An exposed proline, flanked by a cysteine and a tyrosine in the active-site motif, marks the site addressed here on a glutaredoxin from Gammaproteobacteria. The binder is a 90-residue helical minibinder. All structures and effects on binding described below are inferred by computation, and none has been measured.

Target sequence: MTKIEIYSKSYCPYCKRAKATLTRLGLDFEEFEITDSEKLTKEMQQRSGRKTVPQIFINSQHIGGGDDFHHALNSGSLADLIGDHV

Starting binder: SEVEKRVIRRVSRINERLAIEAVEEGLSREEVERKVIRAYRRAAKSFSKEEKRALARLLRRMADDMEEPHYEFRRRLRELAEEIEKLANQ

Predicted complex (target, then binder):
């Protein structure tokens, strides 16, 4: 059982890219849209140490932003968490 | 504002369409970046002056939200914002 969380903004192209990848892989995720939420923005910053979107967590482990996610996916390092999709 | 909401919705739809295309066709990040810049410029041609100003503000915010030092795309977004803002003020 894999829990995927993404902090995002609706207009962010990298957020859209990350979500499209998750959808193509058939992976469910919970989205936290932070554009107008000071609470969720602080939560993202506290959990990730980053101020930018997207930020992706798998089973509470901080994977990073969109580039970090795609790199980890393509290198096979996420296989233990979500299976081999490369 | 309603103007900002309309612009955000238009940009969101562009980004979603190109994100799906990129994943399905295996487009590089640079290809997607070029395509979104072109799409934003094209959309701006039909925007009112207020919508153009709202788009310029959104593009700058978008550049500020980026986590990686992909300064080329951030630079292009800011350059496009300036271009669009100049058109709105003519």
């Amino acid at each position: 059982m894999t829990k995927i969380e993404i902090y995002s903004k609706s207009y962010c192209p990298y957020c859209k890219r990350a979500k499209a990848t998750l959808t193509r892989l058939g992976l469910d995720f919970e989205e936290f849209e932070i554009t107008d939420s000071e609470k969720l923005t602080k939560e993202m910053q506290q959990r990730s140490g980053r101020k930018t979107v997207p930020q992706i967590f798998i089973n509470s482990q901080h994977i990073g932003g969109g580039d970090d996610f795609h790199h980890a996916l393509n290198s096979g390092s996420l296989a233990d968490l979500i299976g081999d999709h490369v | 504002s309603e103007v900002e909401k309309r612009v955000i919705r238009r940009v969101s739809r562009i980004n979603e369409r190109l994100a799906i295309e990129a994943v399905e066709e295996g487009l590089s990040r640079e290809e997607v970046e070029r395509k979104v810049i072109r799409a934003y410029r094209r959309a701006a041609k039909s925007f009112s002056k207020e919508e153009k100003r709202a788009l310029a503000r959104l593009l700058r915010r978008m550049a500020d939200d980026m986590e990686e030092p992909h300064y080329e795309f951030r630079r292009r977004l800011r350059e496009l914002a300036e271009e669009i803002e100049k058109l709105a003020n003519q």

The proline, target P13, lies with Y14 at the start of a helix that continues through K16, R17, A20 and R24. Nearby target loops present K9, Y11, R50 and V53, and another helix carries the acidic pair D67 and D68. All changes are in the binder, and each mutant is compared with its parent, the best design up to that point.

Mutant 1 is R29K/L58Y/F73Y. In the parent, R29 on helix 2 lies against target Y14 and pairs with D67, L58 on helix 3 touches target Y11, and F73 on helix 4 covers target P13 and Y14. Predicted affinity falls sharply. No reliable pose emerges, so contacts cannot explain the loss.

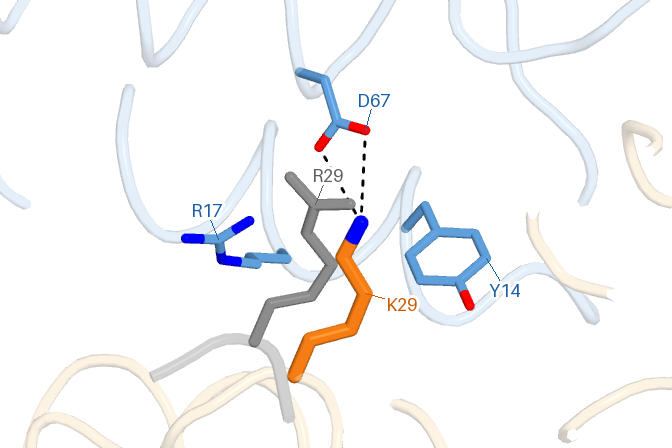
R29K near target Y14, R17 and D67, with the old side chain gray, the new one orange and target residues blue. The close-ups each come from a single predicted structure, whose polar contacts are dashed; a bond that most other predictions lack is treated as absent in the text.

Mutant 2 carries F73Y alone, adding a hydroxyl to the ring over target P13 and Y14. It is expected to be a weaker binder. The tyrosine keeps Y14 but loses P13, suggesting that a polar ring tip sits poorly in this hydrophobic contact.

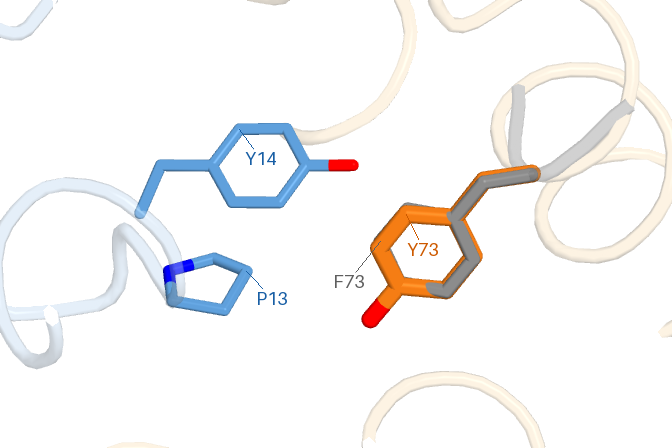
F73Y with target P13 and Y14.

Mutant 3 is N15Y/V23A/M62Y. On helix 1, N15 hydrogen-bonds to the backbone of target Y11 and touches P13 and K16, while V23 meets target A20 and R24. M62, on helix 3, rests on target Y11 and P13. Predicted binding is greatly reduced, and the binder cannot be placed with confidence. Two added rings may crowd the region around target P13.

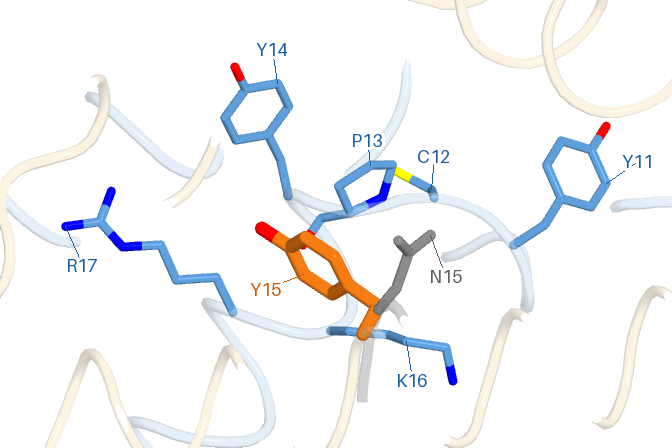
N15Y with target Y11, P13, Y14 and K16.

Mutant 4, E33D/F47M, shortens the helix 2 acid that hydrogen-bonds to target Y14 and replaces a loop residue with no lasting target contact. It scores above the starting design and becomes the parent. D33 retains the hydrogen bond, M47 stays off the target, and binder A19 gains contact with target R17. A shorter acid may hold the tyrosine with less flexibility, although neither change is tested alone.

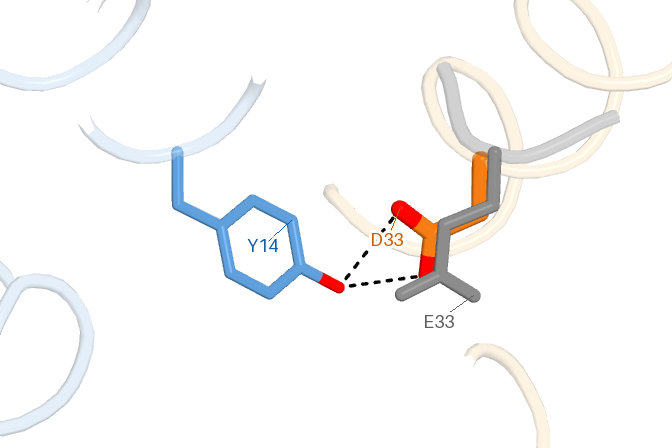
E33D with target Y14.

Mutant 5, N15L/F73M, replaces the amide bonded to the target Y11 backbone and the ring over target P13 and Y14. Predicted affinity falls. L15 fits against target Y11, C12, P13 and K16, but M73 only grazes Y14, and binder D65 loses its backbone hydrogen bond to target V53. Removal of the flat aromatic surface is a plausible cause.

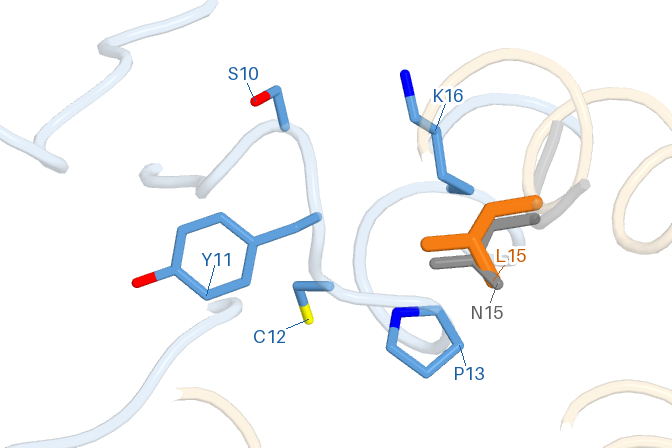
N15L with target Y11, C12, P13 and K16.

Mutant 6 is I8V/N15L/P69R. Besides N15, it alters I8 on helix 1, which brushes target S10 and Y11, and the loop residue P69, which has no regular partner. Predicted binding is essentially unchanged, and the parent is kept. L15 packs as before and R69 forms a salt bridge with target D68, while binder H70 loses its hydrogen bond to target D67 and helix 1 sheds some packing. Gains and losses may cancel.

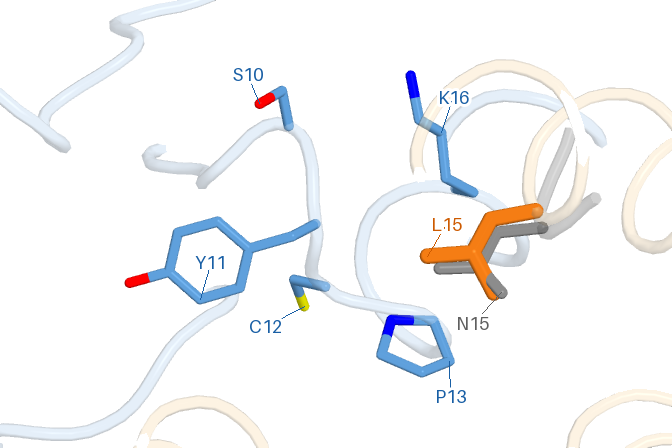
N15L beside target S10 through P13 and K16.

Mutant 7, N15Y/D65E, combines a ring at position 15 with a longer acid on helix 3. D65 makes a salt bridge with target K9, a hydrogen bond to Y11 and a backbone pairing with V53. The mutant scores far below the parent. Its pose is uncertain, so crowding by the tyrosine cannot be distinguished from a misplaced carboxylate.

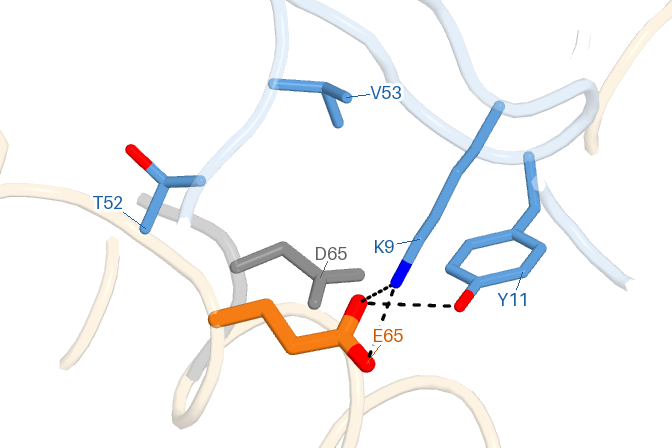
D65E with target K9, Y11, T52 and V53.

Mutant 8 is N15V/E67H. N15 holds the target Y11 backbone, and the loop residue E67 pairs with target R50 and touches T52, though it lies near the like-charged D68. The combination is expected to reduce affinity strongly. V15 touches target Y11, P13 and K16 without the hydrogen bond, and H67 scarcely reaches target R50 or T52. Giving up both polar interactions probably contributes.

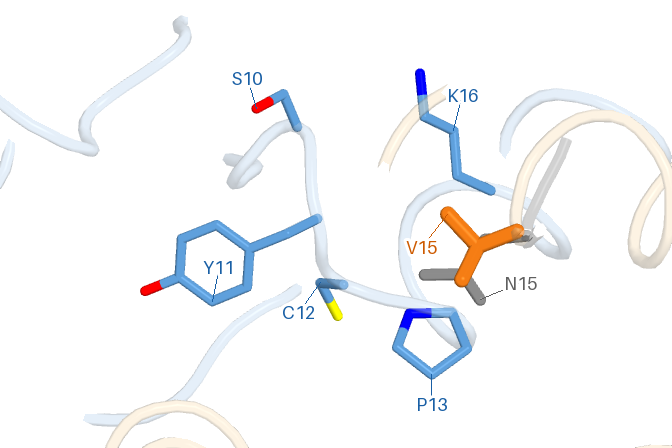
N15V with target Y11, C12, P13 and K16.

Mutant 9, A19L/V23I, enlarges two helix 1 residues: A19 faces target K16 and R17, and V23 faces target A20 and R24. Predicted affinity falls steeply, with no dependable model of the complex. Leucine may not fit where the two helices approach closely, but the changes are not separated here.

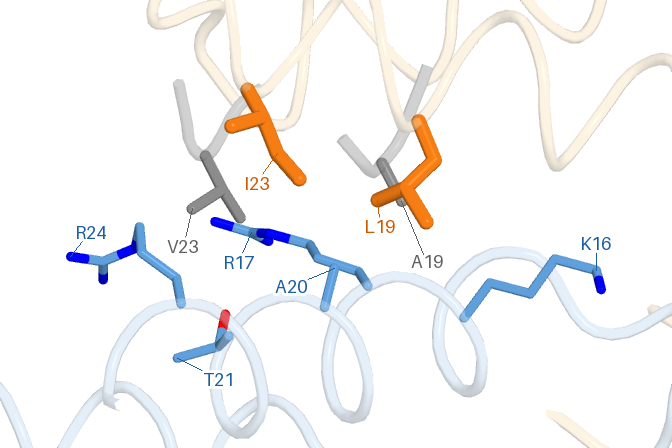
A19L and V23I with target K16, R17, A20, T21 and R24.

Mutant 10, N15Y/D65E/H70N, repeats mutant 7 and also replaces the loop histidine that lies on target Y14 and hydrogen-bonds to both Y14 and D67. It is expected to be a much weaker binder. The pose is again unresolved, so H70N does not appear to rescue the other two changes.

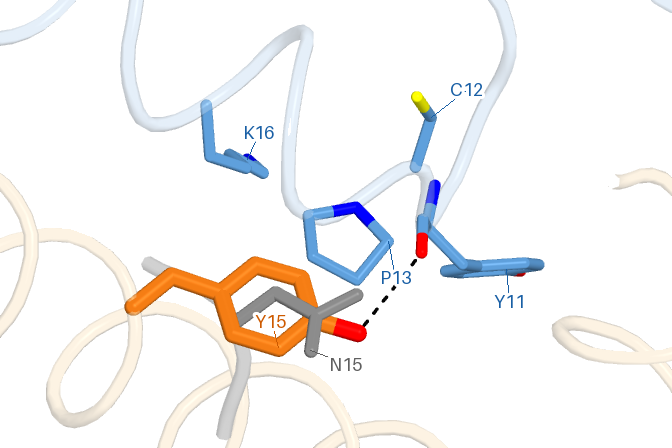
N15Y with target Y11, C12, P13 and K16.

Mutant 11 is I8P/N15Y/R61Y. All three parent residues meet target Y11: I8 lightly, N15 at its backbone, and R61 from helix 3 by packing and a hydrogen bond, close to the like-charged target K9. Predicted binding is reduced. The binder shifts, placing Y15 against target P13 and R17; Y61 stays on target Y11, and binder S12 loses its bond to the target S10 backbone. The bulky tyrosine or a proline distortion of helix 1 could drive the shift.

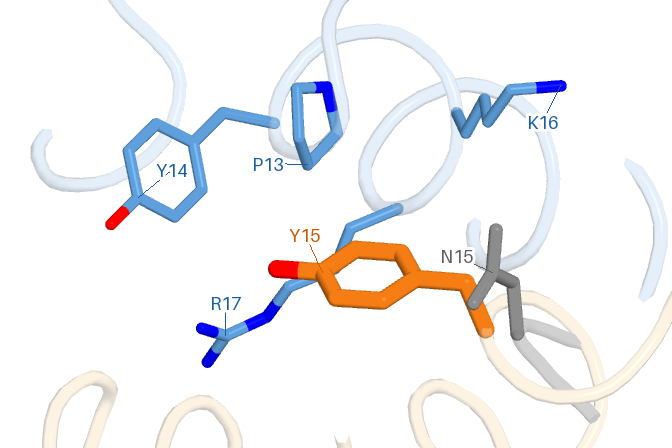
N15Y with target P13, Y14, K16 and R17, the old binder overlaid on the new pose.

Mutant 12 is N15L/R29Q/Y40H. N15 bonds to the target Y11 backbone, R29 engages target Y14 and D67, and Y40 on helix 2 just reaches target P13. Predicted affinity rises, and all three changes pass into the new parent. L15 spans target Y11, C12, P13 and K16, while H40 makes no stable target contact. Q29 stays on target Y14 and trades the salt bridge for a hydrogen bond to R17. A neutral amide may suit that arginine's surroundings better than another positive charge, though the gain belongs to the set.

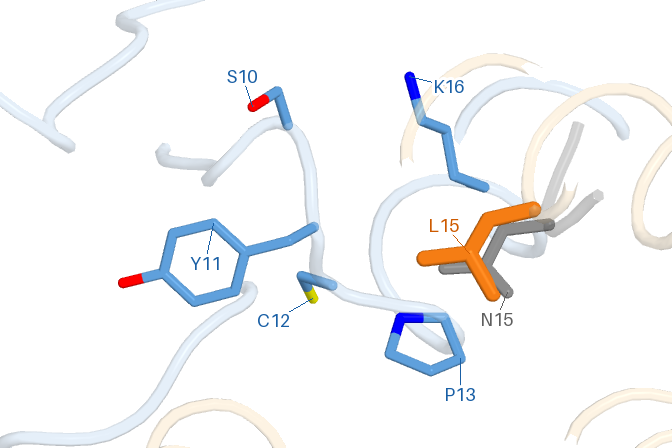
N15L among target S10, Y11, C12, P13 and K16.

Mutant 13, L15E/V23A/M62Q, puts polar groups in place of two side chains lying on target P13 and trims the valine facing target A20 and R24. It scores far below the parent. E15 pairs with target K16 but abandons Y11, C12 and P13. Q62 bonds to the target Y11 backbone, and A23 keeps its neighbors. The new polar contacts apparently cannot replace nonpolar cover around the proline.

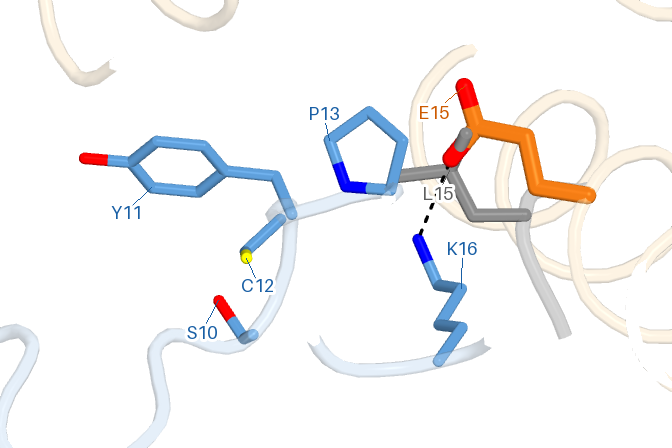
L15E with target Y11, C12, P13 and K16.

Mutant 14 is M62Q/H70D. M62 touches target P13, and H70 links target Y14 and D67. These changes are expected to reduce affinity. Q62 again bonds to the target Y11 backbone, while D70 keeps target Y14 but brings a negative charge close to D67. Binder D33 also loses its bond to target Y14. Repulsion is a likely factor, although the glutamine may share the cost.

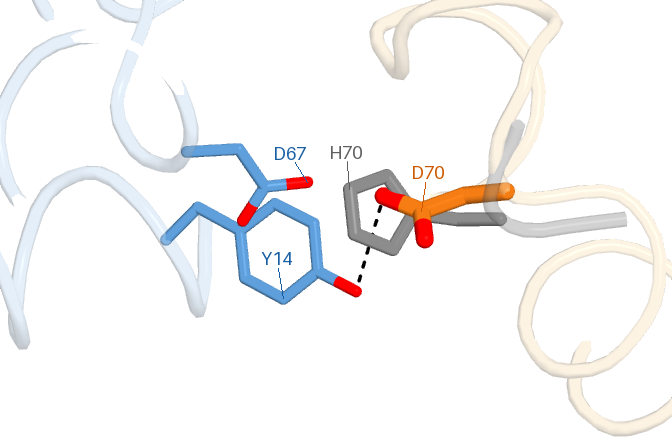
H70D with target Y14 and D67.

Mutant 15, D33F/M66Q, replaces the acid bonded to target Y14 and the loop methionine lying across target P13 and Y14. Predicted affinity drops. F33 finds no consistent partner on the target, and Q66 only skims target P13 and T52. The loss probably reflects a looser hold on Y14, both polar and nonpolar.

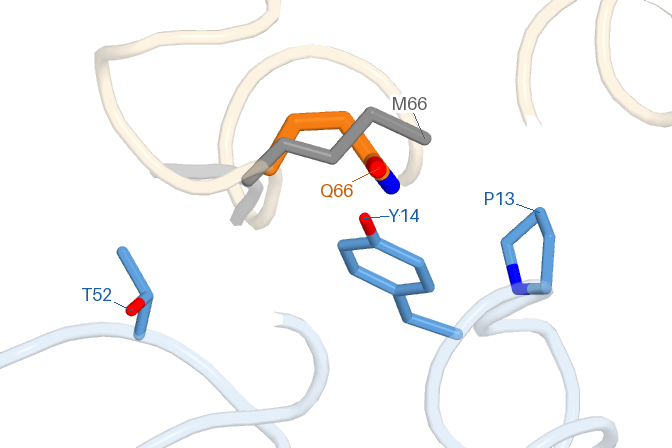
M66Q with target P13, Y14 and T52.

Mutant 16 carries only V23I, next to target A20 and R24. Predicted binding is about the same, and valine is retained. Isoleucine additionally reaches target T21, to no evident benefit. This tolerance points to A19L, alone or in combination, as the liability in mutant 9.

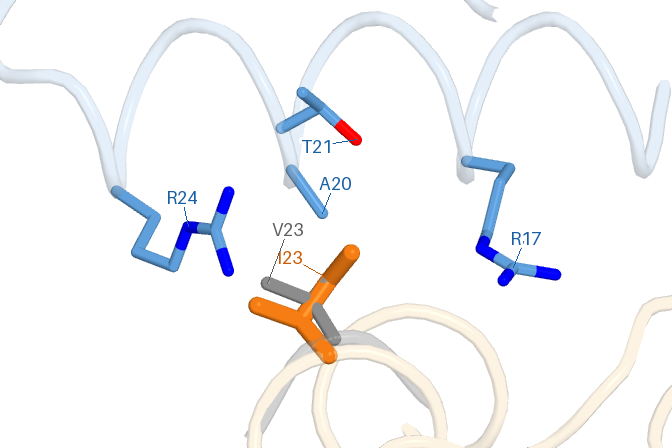
V23I with target R17, A20, T21 and R24.

Mutant 17 carries only P69R, at a loop position with no persistent target contact. The change is expected to enhance affinity and is carried forward. R69 forms a salt bridge with target D68, probably helping by matching an acid at the interface rim. The same bridge gives no net gain in mutant 6, where the background differs and other contacts are lost.

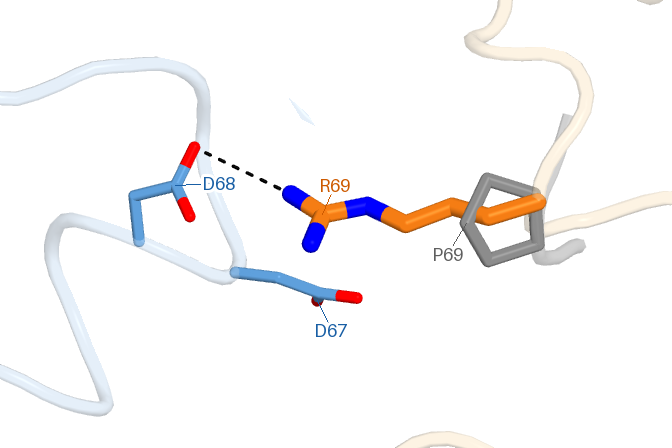
P69R with target D67 and D68.

Mutant 18 is V23W/E67H/H70V. V23 touches target A20 and R24, E67 pairs with target R50, and H70 lies on target Y14 while bonding to D67. It scores below the parent. W23 extends to target T21, R24 and L25, but H67 loses the salt bridge and V70 the hydrogen bond. Binder R69 now also sits near the positive target R50. The added packing seems insufficient to offset these polar losses.

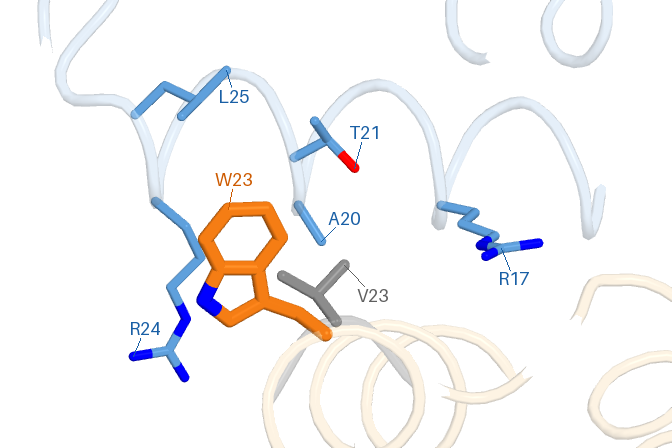
V23W with target A20, T21, R24 and L25.

The best design is mutant 17, which carries E33D/F47M, N15L/R29Q/Y40H and P69R. It has a confidently modelled interface and is expected to be a much stronger binder than the starting design.

Final binder: SEVEKRVIRRVSRILERLAIEAVEEGLSQEEVDRKVIRAHRRAAKSMSKEEKRALARLLRRMADDMEERHYEFRRRLRELAEEIEKLANQ

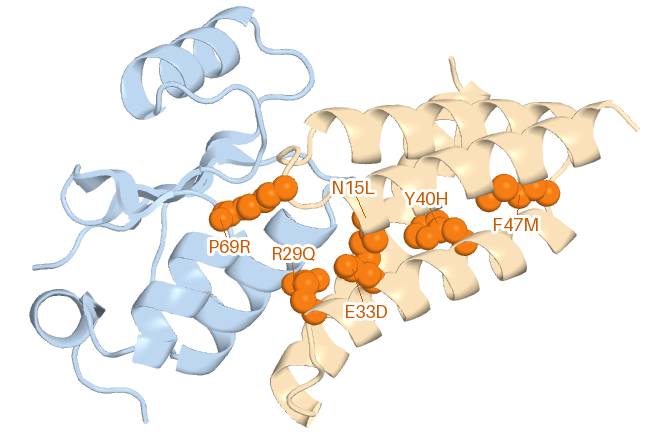
The final complex, with the target pale blue, the binder pale orange and side chains that differ from the start as orange spheres.

The predictions favor closely fitted nonpolar cover over target Y11, P13 and Y14, supplied by binder L15, L58, M62, M66 and F73. Phenylalanine is preferred to tyrosine at position 73, and the mutant with methionine there also scores lower. Position 15 accommodates leucine or asparagine, whereas every mutant with tyrosine, valine or glutamate there scores below its parent, always alongside other changes. Along the target helix, position 19 appears best kept small, and position 23 accepts valine or isoleucine.

Around this core, the predictions favor matched polar partners: binder D33 for target Y14, Q29 for target R17, D65 for target K9 and the V53 backbone, E67 for target R50, H70 for target D67, and R69 for target D68. Only the arginine's predicted benefit is isolated by a single change. The modelled results argue against added bulk or charge beside target P13, an acid facing target D67, and trading the rim's salt bridges and hydrogen bonds for more peripheral packing.